# An antibody against a Pseudonocardiaceae ACT domain

The surface we are covering is mostly strand, on an ACT domain-containing protein from Pseudonocardiaceae. It offers a run of arginines, a histidine beside an aspartate, and a patch of leucines. Our binder is an antibody Fv. Structures and changes in binding are all predicted here, not measured.

The target: MSITAFQVPAPRSSMLVRRRIATYFVGGVEQIPGLLEALGCLVHDLSVDVRDGVRESTMTCAVLIDAAEVEPLLNRLRDLTSVVSAELV

The starting antibody: VH: EVQLEQSGAELMKPGASVKISCKATGYISRFNYIEWIKQRPGHSLEWIGEIQIDYGKTYYNEKVKGKVTFTADASSNTAYMQLSSLTSEDSAVYYCARGDIFGSYWGQGTTLTVSS VL: DIELTQSPATLSVTPGDSVSLSCRASQSIRTDLHWYQQKSHESPRLLIKYTSESVSGIPSRFSGSGSGTDFTLSINSVETEDFGVYFCQQEDSVPFTFGGGTKLDIK

Predicted structure:
């Protein structure tokens, strides 16, 4: 019986993308180790602007990552207590 | 600020191998990755790939598969690119580069000439 | 691979003119497009990153705009030191690619 008119395509090779992520967090430099641990990946040009006690702080970095892993990475950052938001920028 | 110093020009025969170095000097917060770019006369710039030193990861343009190998020595802030089985198509200027949020830094280029 | 097409190939201008250089991508690259200047016998120099973001040390007469597939580098009141070749580069996806360049000649 040939009722299936199509085949499920073989999985494509993963596509590597470079994405710049801004993480907005409350607190100071003591938060950085936890943010880096949540990233768990290769980081390009990490920059941190600490505003503790004045406004939220910002960690900006670029990552080279599988396209399918971008949203999971953002969600890992967003799950941290100190993180207000994490966005592609 | 960062300066990238590359090794000098190379004159090579077909079939040989060559290793080009890129040393970061000046004030740097962390030497964690280097991009490699090729420029042949009369051609555009071509991205060769990247080495991310912190995790020991390398990424290559598919077009250079089997031709290029990246290595690095983090203690000396030096990245290396080895090209094997040289042909005349490998004759080019090779740049190392990296960026940060304030700008980009490029080496001075290394001219490779492959001639019989 | 994402192809970047630059136009015009050559542009001759008089100092003081304002010019625009075009870069078109074969598919959307969002805003992940960078502009470089390369003078004879020199390494490329980053002028504009992420379509329109300024770069420290670059004169404000350089600006960028666009999104998706169509991008523009604008030079307001060209100066004699601006001649050279201008390249666009995408970093949306691997392999990262460059345009063929636009040569800016001083008339």
């Amino acid at each position: 019986m040939s009722i299936t008119a199509f085949q499920v395509p073989a999985p494509r090779s993963s596509m590597l993308v470079r994405r710049r992520i801004a993480t907005y967090f409350v607190g100071g430099v003591e938060q950085i180790p936890g943010l880096l641990e949540a990233l768990g990946c290769l980081v390009h040009d990490l920059s941190v602007d600490v505003r503790d006690g004045v406004r939220e702080s910002t960690m900006t970095c670029a990552v080279l990552i599988d396209a399918a892993e971008v949203e999971p990475l953002l969600n890992r950052l967003r799950d941290l207590t100190s993180v207000v938001s994490a966005e592609l920028v | 600020e960062v300066q990238l110093e590359q090794s000098g020009a190379e004159l090579m025969k077909p079939g040989a191998s060559v290793k080009i170095s890129c040393k970061a000097t000046g004030y740097i917060s962390r030497f964690n990755y280097i991009e490699w770019i090729k420029q042949r006369p009369g051609h555009s710039l071509e991205w060769i790939g990247e080495i991310q030193i912190d995790y020991g990861k390398t990424y290559y343009n598919e077009k250079v598969k089997g031709k290029v190998t990246f290595t690095a020595d983090a203690s000396s802030n030096t990245a290396y690119m080895q090209l094997s089985s040289l042909t005349s198509e490998d004759s080019a200027v090779y740049y190392c580069a990296r960026g940060d949020i304030f700008g980009s830094y490029w080496g001075q280029g290394t001219t490779l000439t492959v001639s019989s | 691979d994402i192809e970047l097409t630059q136009s015009p190939a050559t542009l001759s201008v008089t100092p003081g003119d304002s010019v625009s250089l075009s870069c078109r991508a074969s598919q959307s690259i969002r805003t992940d497009l960078h502009w470089y200047q390369q003078k004879s016998h020199e390494s490329p120099r980053l002028l504009i990153k992420y379509t329109s973001e300024s770069v420290s040390g670059i004169p404000s007469r350089f600006s960028g705009s666009g999104s998706g597939t169509d991008f523009t580098l604008s030079i307001n009141s060209v100066e004699t030191e601006d001649f050279g070749v201008y390249f666009c580069q995408q970093e949306d996806s691997v392999p990262f690619t460059f345009g063929g360049g636009t040569k800016l000649d001083i008339k």

Numbering is sequential along each chain. Each mutant is built on the running best and compared with it.

## Around the arginines and His44

We begin with heavy-chain Glu50→Pro + Ile101→Phe + light-chain Asp32→Glu. Glu50 pairs with target Arg18 and hydrogen-bonds to His44, Ile101 grazes Asp45, and Asp32 pairs with Arg19. Predicted binding is much weaker, with no reliable placement of the antibody. Proline cannot make Glu50's salt bridge, though any of the substitutions could be responsible.

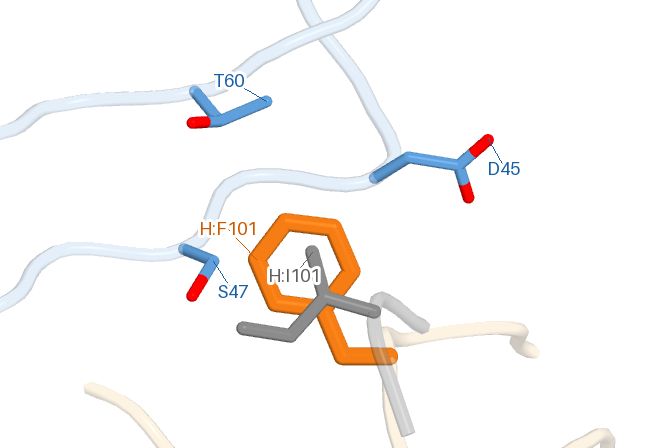
Heavy-chain Ile101→Phe near target Asp45, Ser47 and Thr60, with the old side chain gray, the new orange and the target blue. Throughout, dashed lines are the polar contacts of just the one model drawn; a bond that most other predictions lack is treated as absent in the text.

Next is heavy-chain Tyr33→Asn + Gln52→His + light-chain Ser93→Tyr. The original residues lie against target His44, against Leu42, and loosely by Leu16 and Val17, respectively. The mutant comes out behind in the prediction. Its position on the target is uncertain, so contacts cannot tell us why.

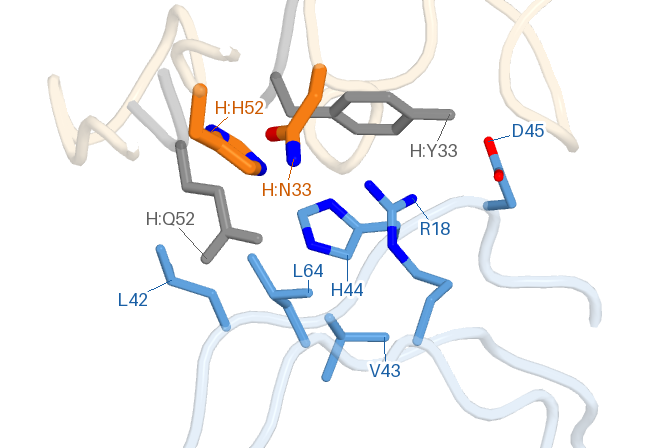
Heavy-chain Tyr33→Asn + Gln52→His near target Leu42, His44 and Asp45.

## The leucine patch and Arg19

Heavy-chain Tyr59 rests on target Leu16, Leu42 and Leu64. With Tyr59→Phe, predicted affinity is about unchanged. The ring keeps Leu16 and Leu64 but leaves Leu42, suggesting that the hydroxyl is dispensable here.

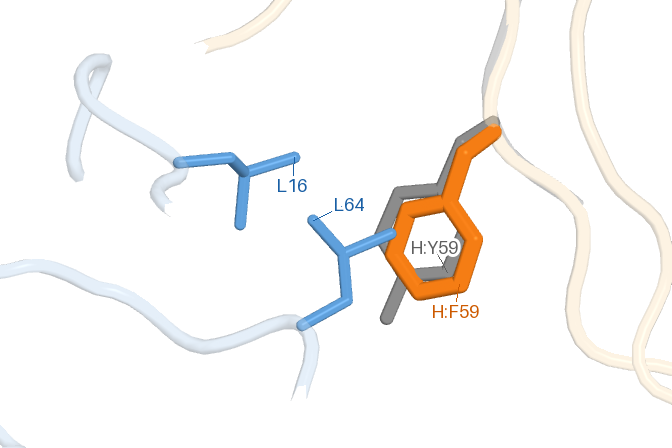
Heavy-chain Tyr59→Phe with target Leu16 and Leu64, the old binder laid onto the new pose.

Now take heavy-chain Tyr33→Phe + light-chain Tyr50→Val + Asp92→Glu. The tyrosines lean on target His44 and Arg20, respectively, while Asp92 holds Arg19 by a salt bridge and a backbone hydrogen bond. This is expected to be a far weaker binder, and it has no dependable pose. Valine may cover Arg20 poorly, or glutamate may overreach Arg19.

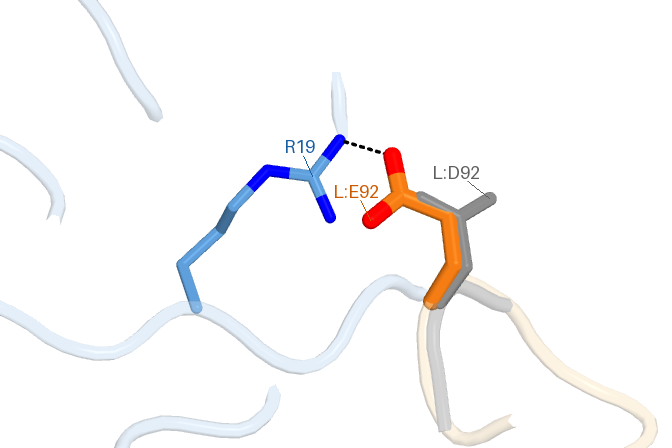
Light-chain Asp92→Glu beside target Arg19.

Light-chain Arg30 lies against target Arg19, despite their like charges. Arg30→Lys is predicted to be very harmful, leaving the binding geometry unresolved. The charge is unchanged, so perhaps shape matters: arginine's flat guanidinium group can stack in a way lysine's amine cannot.

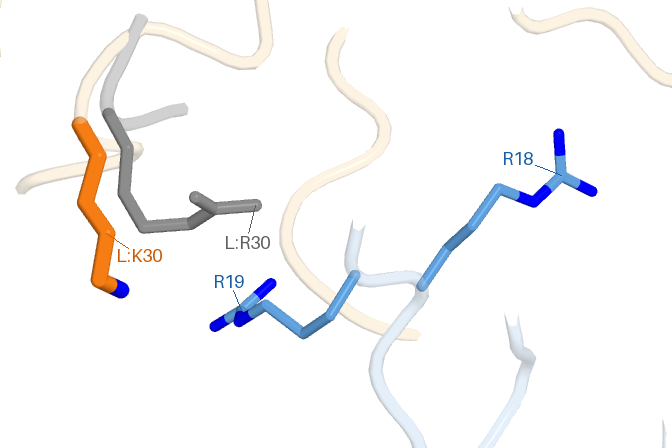
Light-chain Arg30→Lys near target Arg18 and Arg19.

Back over the target's leucines, we try heavy-chain Tyr59→Trp. Predicted affinity is much lower, and no trustworthy pose emerges. Since phenylalanine is tolerated, tryptophan's double ring is probably too bulky.

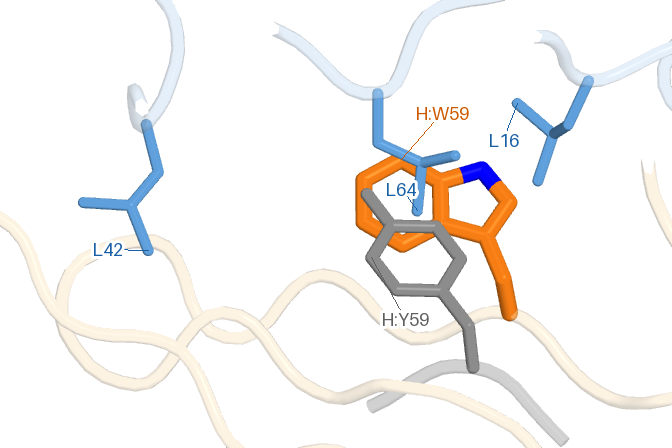
Heavy-chain Tyr59→Trp with target Leu16, Leu42 and Leu64.

## From Cys41 to Asp45, and across to Arg18

Consider heavy-chain Asn32→Gln + Tyr55→His + Gly99→Asn. Asn32 and Gly99 only brush target Val43 and Asp45, respectively; Tyr55 covers Cys41 and Leu42 and hydrogen-bonds to the Cys41 backbone. The mutant falls far behind in the prediction. Without a credible model of the complex, the cause stays open.

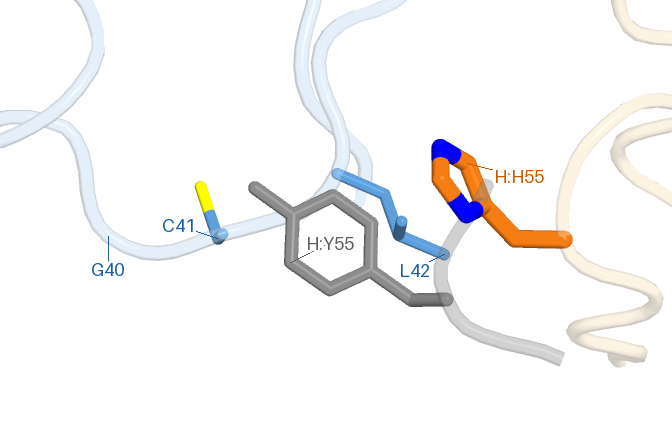
Heavy-chain Tyr55→His near target Gly40, Cys41 and Leu42.

Heavy-chain Tyr33→Ser removes the ring resting on target His44. It is predicted to be essentially harmless. Serine hardly reaches the histidine, so the ring seems to contribute little at this stage.

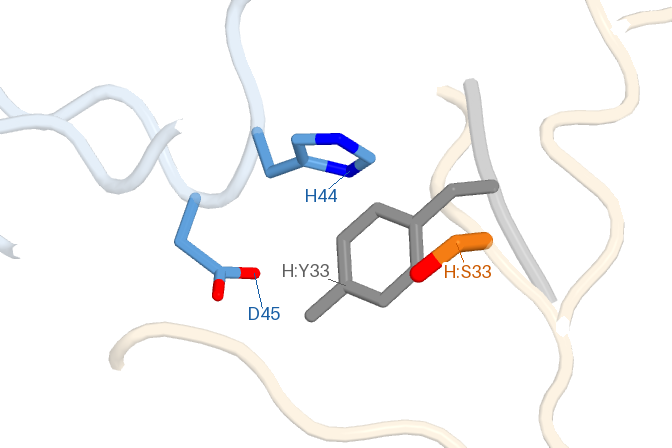
Heavy-chain Tyr33→Ser beside target His44 and Asp45.

In heavy-chain Glu35→Arg + Glu50→Leu + light-chain Phe96→Ser, every substitution concerns target Arg18: the glutamates pair with it and the phenylalanine lies against it. Predicted binding is far weaker, and the antibody finds no convincing position. Removing negative charges and adding a positive one probably makes this pocket inhospitable to arginine.

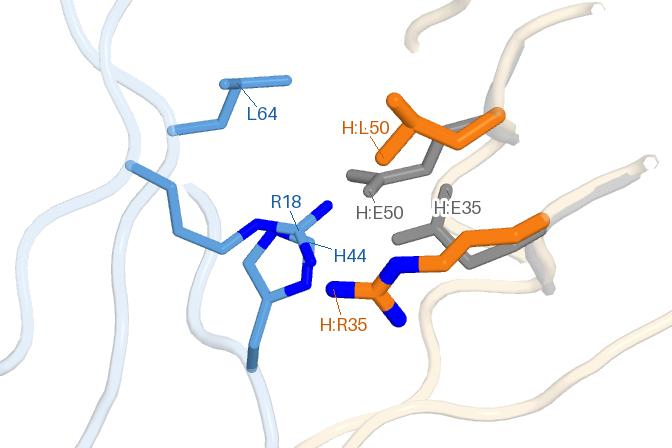
Heavy-chain Glu50→Leu + Glu35→Arg near target Arg18, His44 and Leu64, the mutant laid onto the earlier design's pose.

Heavy-chain Gln52 touches target Leu42. With Gln52→Tyr, predicted affinity is higher, and this becomes the running best. Tyrosine keeps Leu42, and both lies against His44 and hydrogen-bonds to it. A ring with a hydroxyl plausibly suits this boundary between greasy and polar surface. Nearby, heavy-chain Phe31 settles against target Val43, and Ile101 takes over from Asp100 against Asp45.

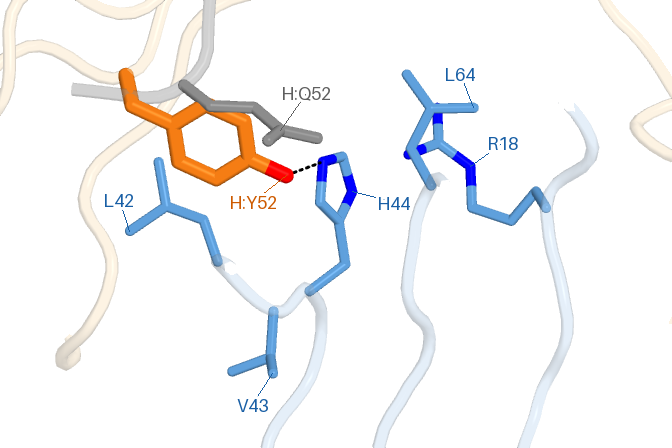
Heavy-chain Gln52→Tyr with target Arg18, Leu42, Val43 and His44.

Then comes heavy-chain Tyr33→Phe + Gly99→Met + Ile101→Leu. Tyr33 now hydrogen-bonds to target His44 as well as touching it, Gly99 skims Asp45, and Ile101 meets Asp45 and Ser47. The mutant comes out ahead in the prediction, and all three substitutions carry forward.

Phe33 stays against His44, and Met99 makes a backbone hydrogen bond to it. Leu101 spreads over target Arg20, Asp45, Leu46 and Thr60, with a backbone hydrogen bond to Asp45. Elsewhere on the heavy chain, Tyr52 bonds to target Arg18 and Tyr55 to the Val43 backbone, while Glu50 lets go of His44. A closer fit of the CDR-H3 loop may explain the gain, but no substitution is isolated.

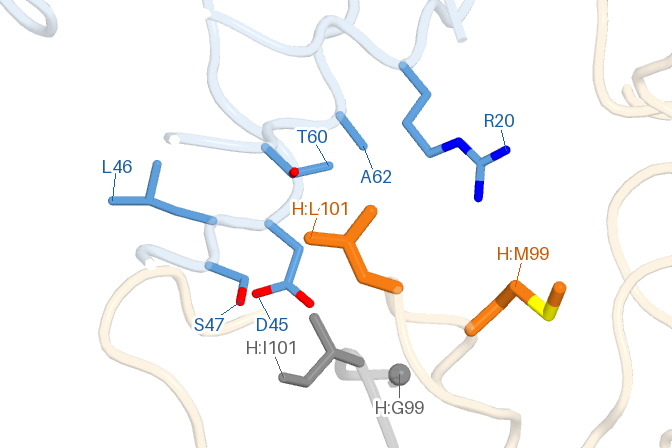
Heavy-chain Ile101→Leu + Gly99→Met near target Arg20, Asp45, Leu46 and Thr60.

## The strand from Leu16 and the Val43 edge

We turn to light-chain Glu91→Asp + Asp92→Asn + Val94→Leu. The acids pair with target Arg18 and Arg19, respectively, and Val94 touches Leu16 and bonds to it backbone to backbone. Predicted affinity is lower. The backbone bonds at positions 92 and 94 survive, but Asp91 scarcely reaches Arg18 and neutral Asn92 gives up its salt bridge. Losing both charge pairs together may be the cost.

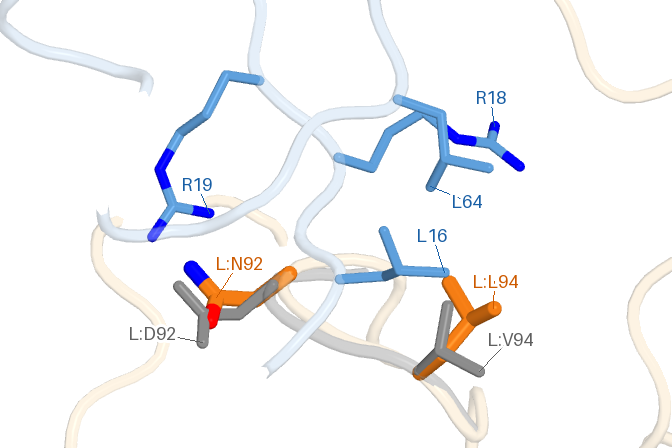
Light-chain Asp92→Asn + Val94→Leu with target Leu16, Arg18, Arg19 and Leu64.

Heavy-chain Phe31 sits against target Val43 and Leu46. Phe31→Met is expected to give a much weaker binder. Methionine keeps those contacts, but heavy-chain Tyr55 and Met99 lose their hydrogen bonds and Tyr59 leaves target Leu42, although Glu35 regains its Arg18 salt bridge. The rigid ring may brace the neighboring loops.

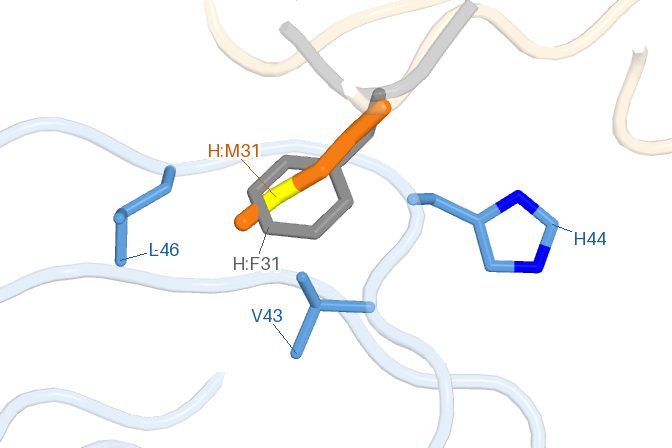
Heavy-chain Phe31→Met with target Val43, His44 and Leu46.

Next we have light-chain Asp92→Asn + Ser93→Met + Val94→Leu. Asp92 pairs with target Arg19, Ser93 grazes Leu16 and Val17, and Val94 rests on Leu16. Predicted binding is stronger, making this the running best.

Met93 lies on target Met15 and Val17, Leu94 extends to Leu64, and light-chain Arg30 bonds to the Val89 backbone. Added hydrophobic contact probably outweighs the lost salt bridge. Unlike the earlier mutant with Asn92 and Leu94, this one both keeps Glu91 and adds Met93, so either difference could matter.

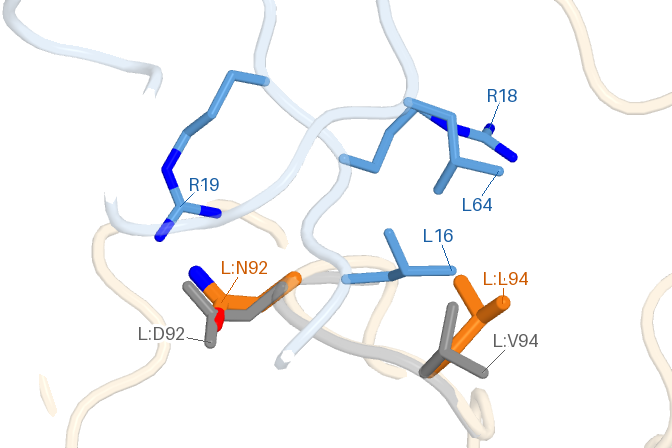
Light-chain Asp92→Asn + Val94→Leu beside target Leu16, Arg18, Arg19 and Leu64.

## Leu42 and the Arg18 pocket

In heavy-chain Lys57→His + Tyr59→Phe + Arg98→Asn, Lys57 touches target Leu42, Tyr59 covers the leucine patch, and Arg98 has no lasting target contact. The combination is predicted to be very harmful. His57 keeps Leu42, Phe59 leaves it, and heavy-chain Tyr52, Tyr55 and Met99 lose hydrogen bonds. Phe59 alone was tolerated earlier, so suspicion falls on the other substitutions; Arg98 may support CDR-H3 from within.

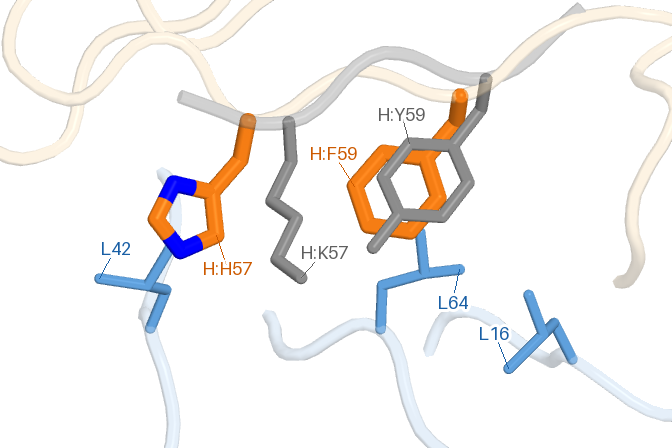
Heavy-chain Tyr59→Phe + Lys57→His with target Leu16, Leu42 and Leu64.

Now try heavy-chain Arg30→Glu + Tyr55→Lys + light-chain Glu91→Asp. This Arg30 makes no persistent target contact, Tyr55 holds Leu42 and the Val43 backbone, and Glu91 pairs with Arg18. The mutant comes out about level in the prediction, so the running best stands.

Glu30 and Lys55 stay clear of the target, while Asp91 keeps the salt bridge, so the shorter acid can reach. Heavy-chain Glu50 trades target Arg18 for His44, Met99 does the reverse, and Tyr52 releases Arg18. Gains and losses may cancel.

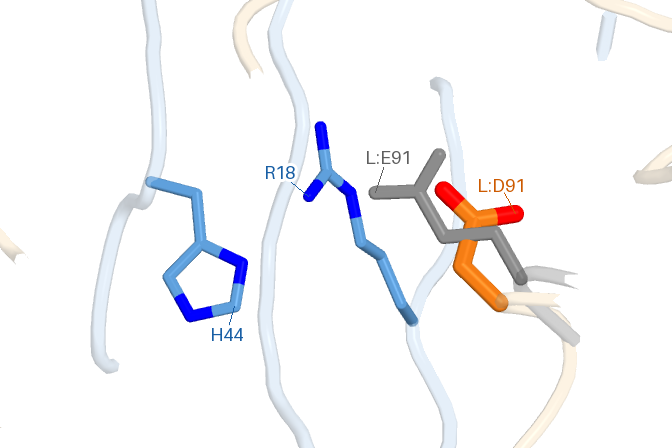
Light-chain Glu91→Asp with target Arg18 and His44.

## What this surface wants

The best design carries heavy-chain Tyr33→Phe + Gln52→Tyr + Gly99→Met + Ile101→Leu and light-chain Asp92→Asn + Ser93→Met + Val94→Leu. Its predicted binding is far stronger than the starting antibody's, with a confidently modelled interface.

Its sequence: VH: EVQLEQSGAELMKPGASVKISCKATGYISRFNFIEWIKQRPGHSLEWIGEIYIDYGKTYYNEKVKGKVTFTADASSNTAYMQLSSLTSEDSAVYYCARMDLFGSYWGQGTTLTVSS VL: DIELTQSPATLSVTPGDSVSLSCRASQSIRTDLHWYQQKSHESPRLLIKYTSESVSGIPSRFSGSGSGTDFTLSINSVETEDFGVYFCQQENMLPFTFGGGTKLDIK

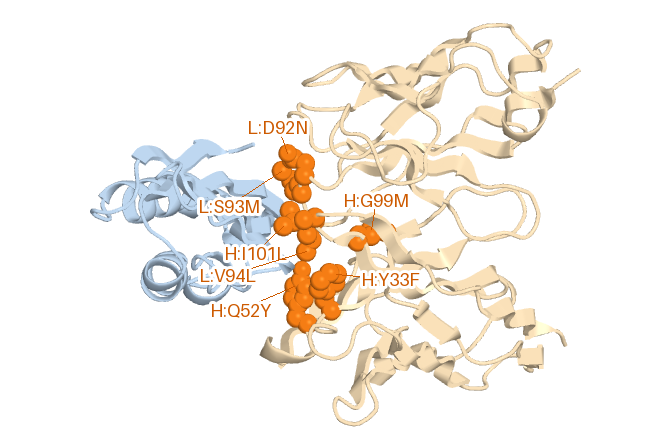
The final complex, with the target pale blue, the binder pale orange and side chains that differ from the start as orange spheres.

The predictions favor acids facing the target's arginines: heavy-chain Glu50 and light-chain Glu91 at Arg18, light-chain Asp32 at Arg19, and light-chain Glu53 at Arg20. Light-chain Phe96 and Tyr50 add rings against Arg18 and Arg20.

On the heavy chain, they favor Tyr52 between target Leu42 and His44, Phe31 at the Val43 edge, and a single aromatic ring at position 59 over the leucines. Hydrophobic side chains are favored as groups: heavy-chain Met99 with Leu101 along the His44 strand, and light-chain Met93 with Leu94 over target Met15, Leu16, Val17 and Leu64, with backbone hydrogen bonds in both places.

They argue against stripping the acids around target Arg18, and against heavy-chain Trp59, heavy-chain Met31 and light-chain Lys30. On this surface, even a conservative-looking substitution can carry a large predicted cost.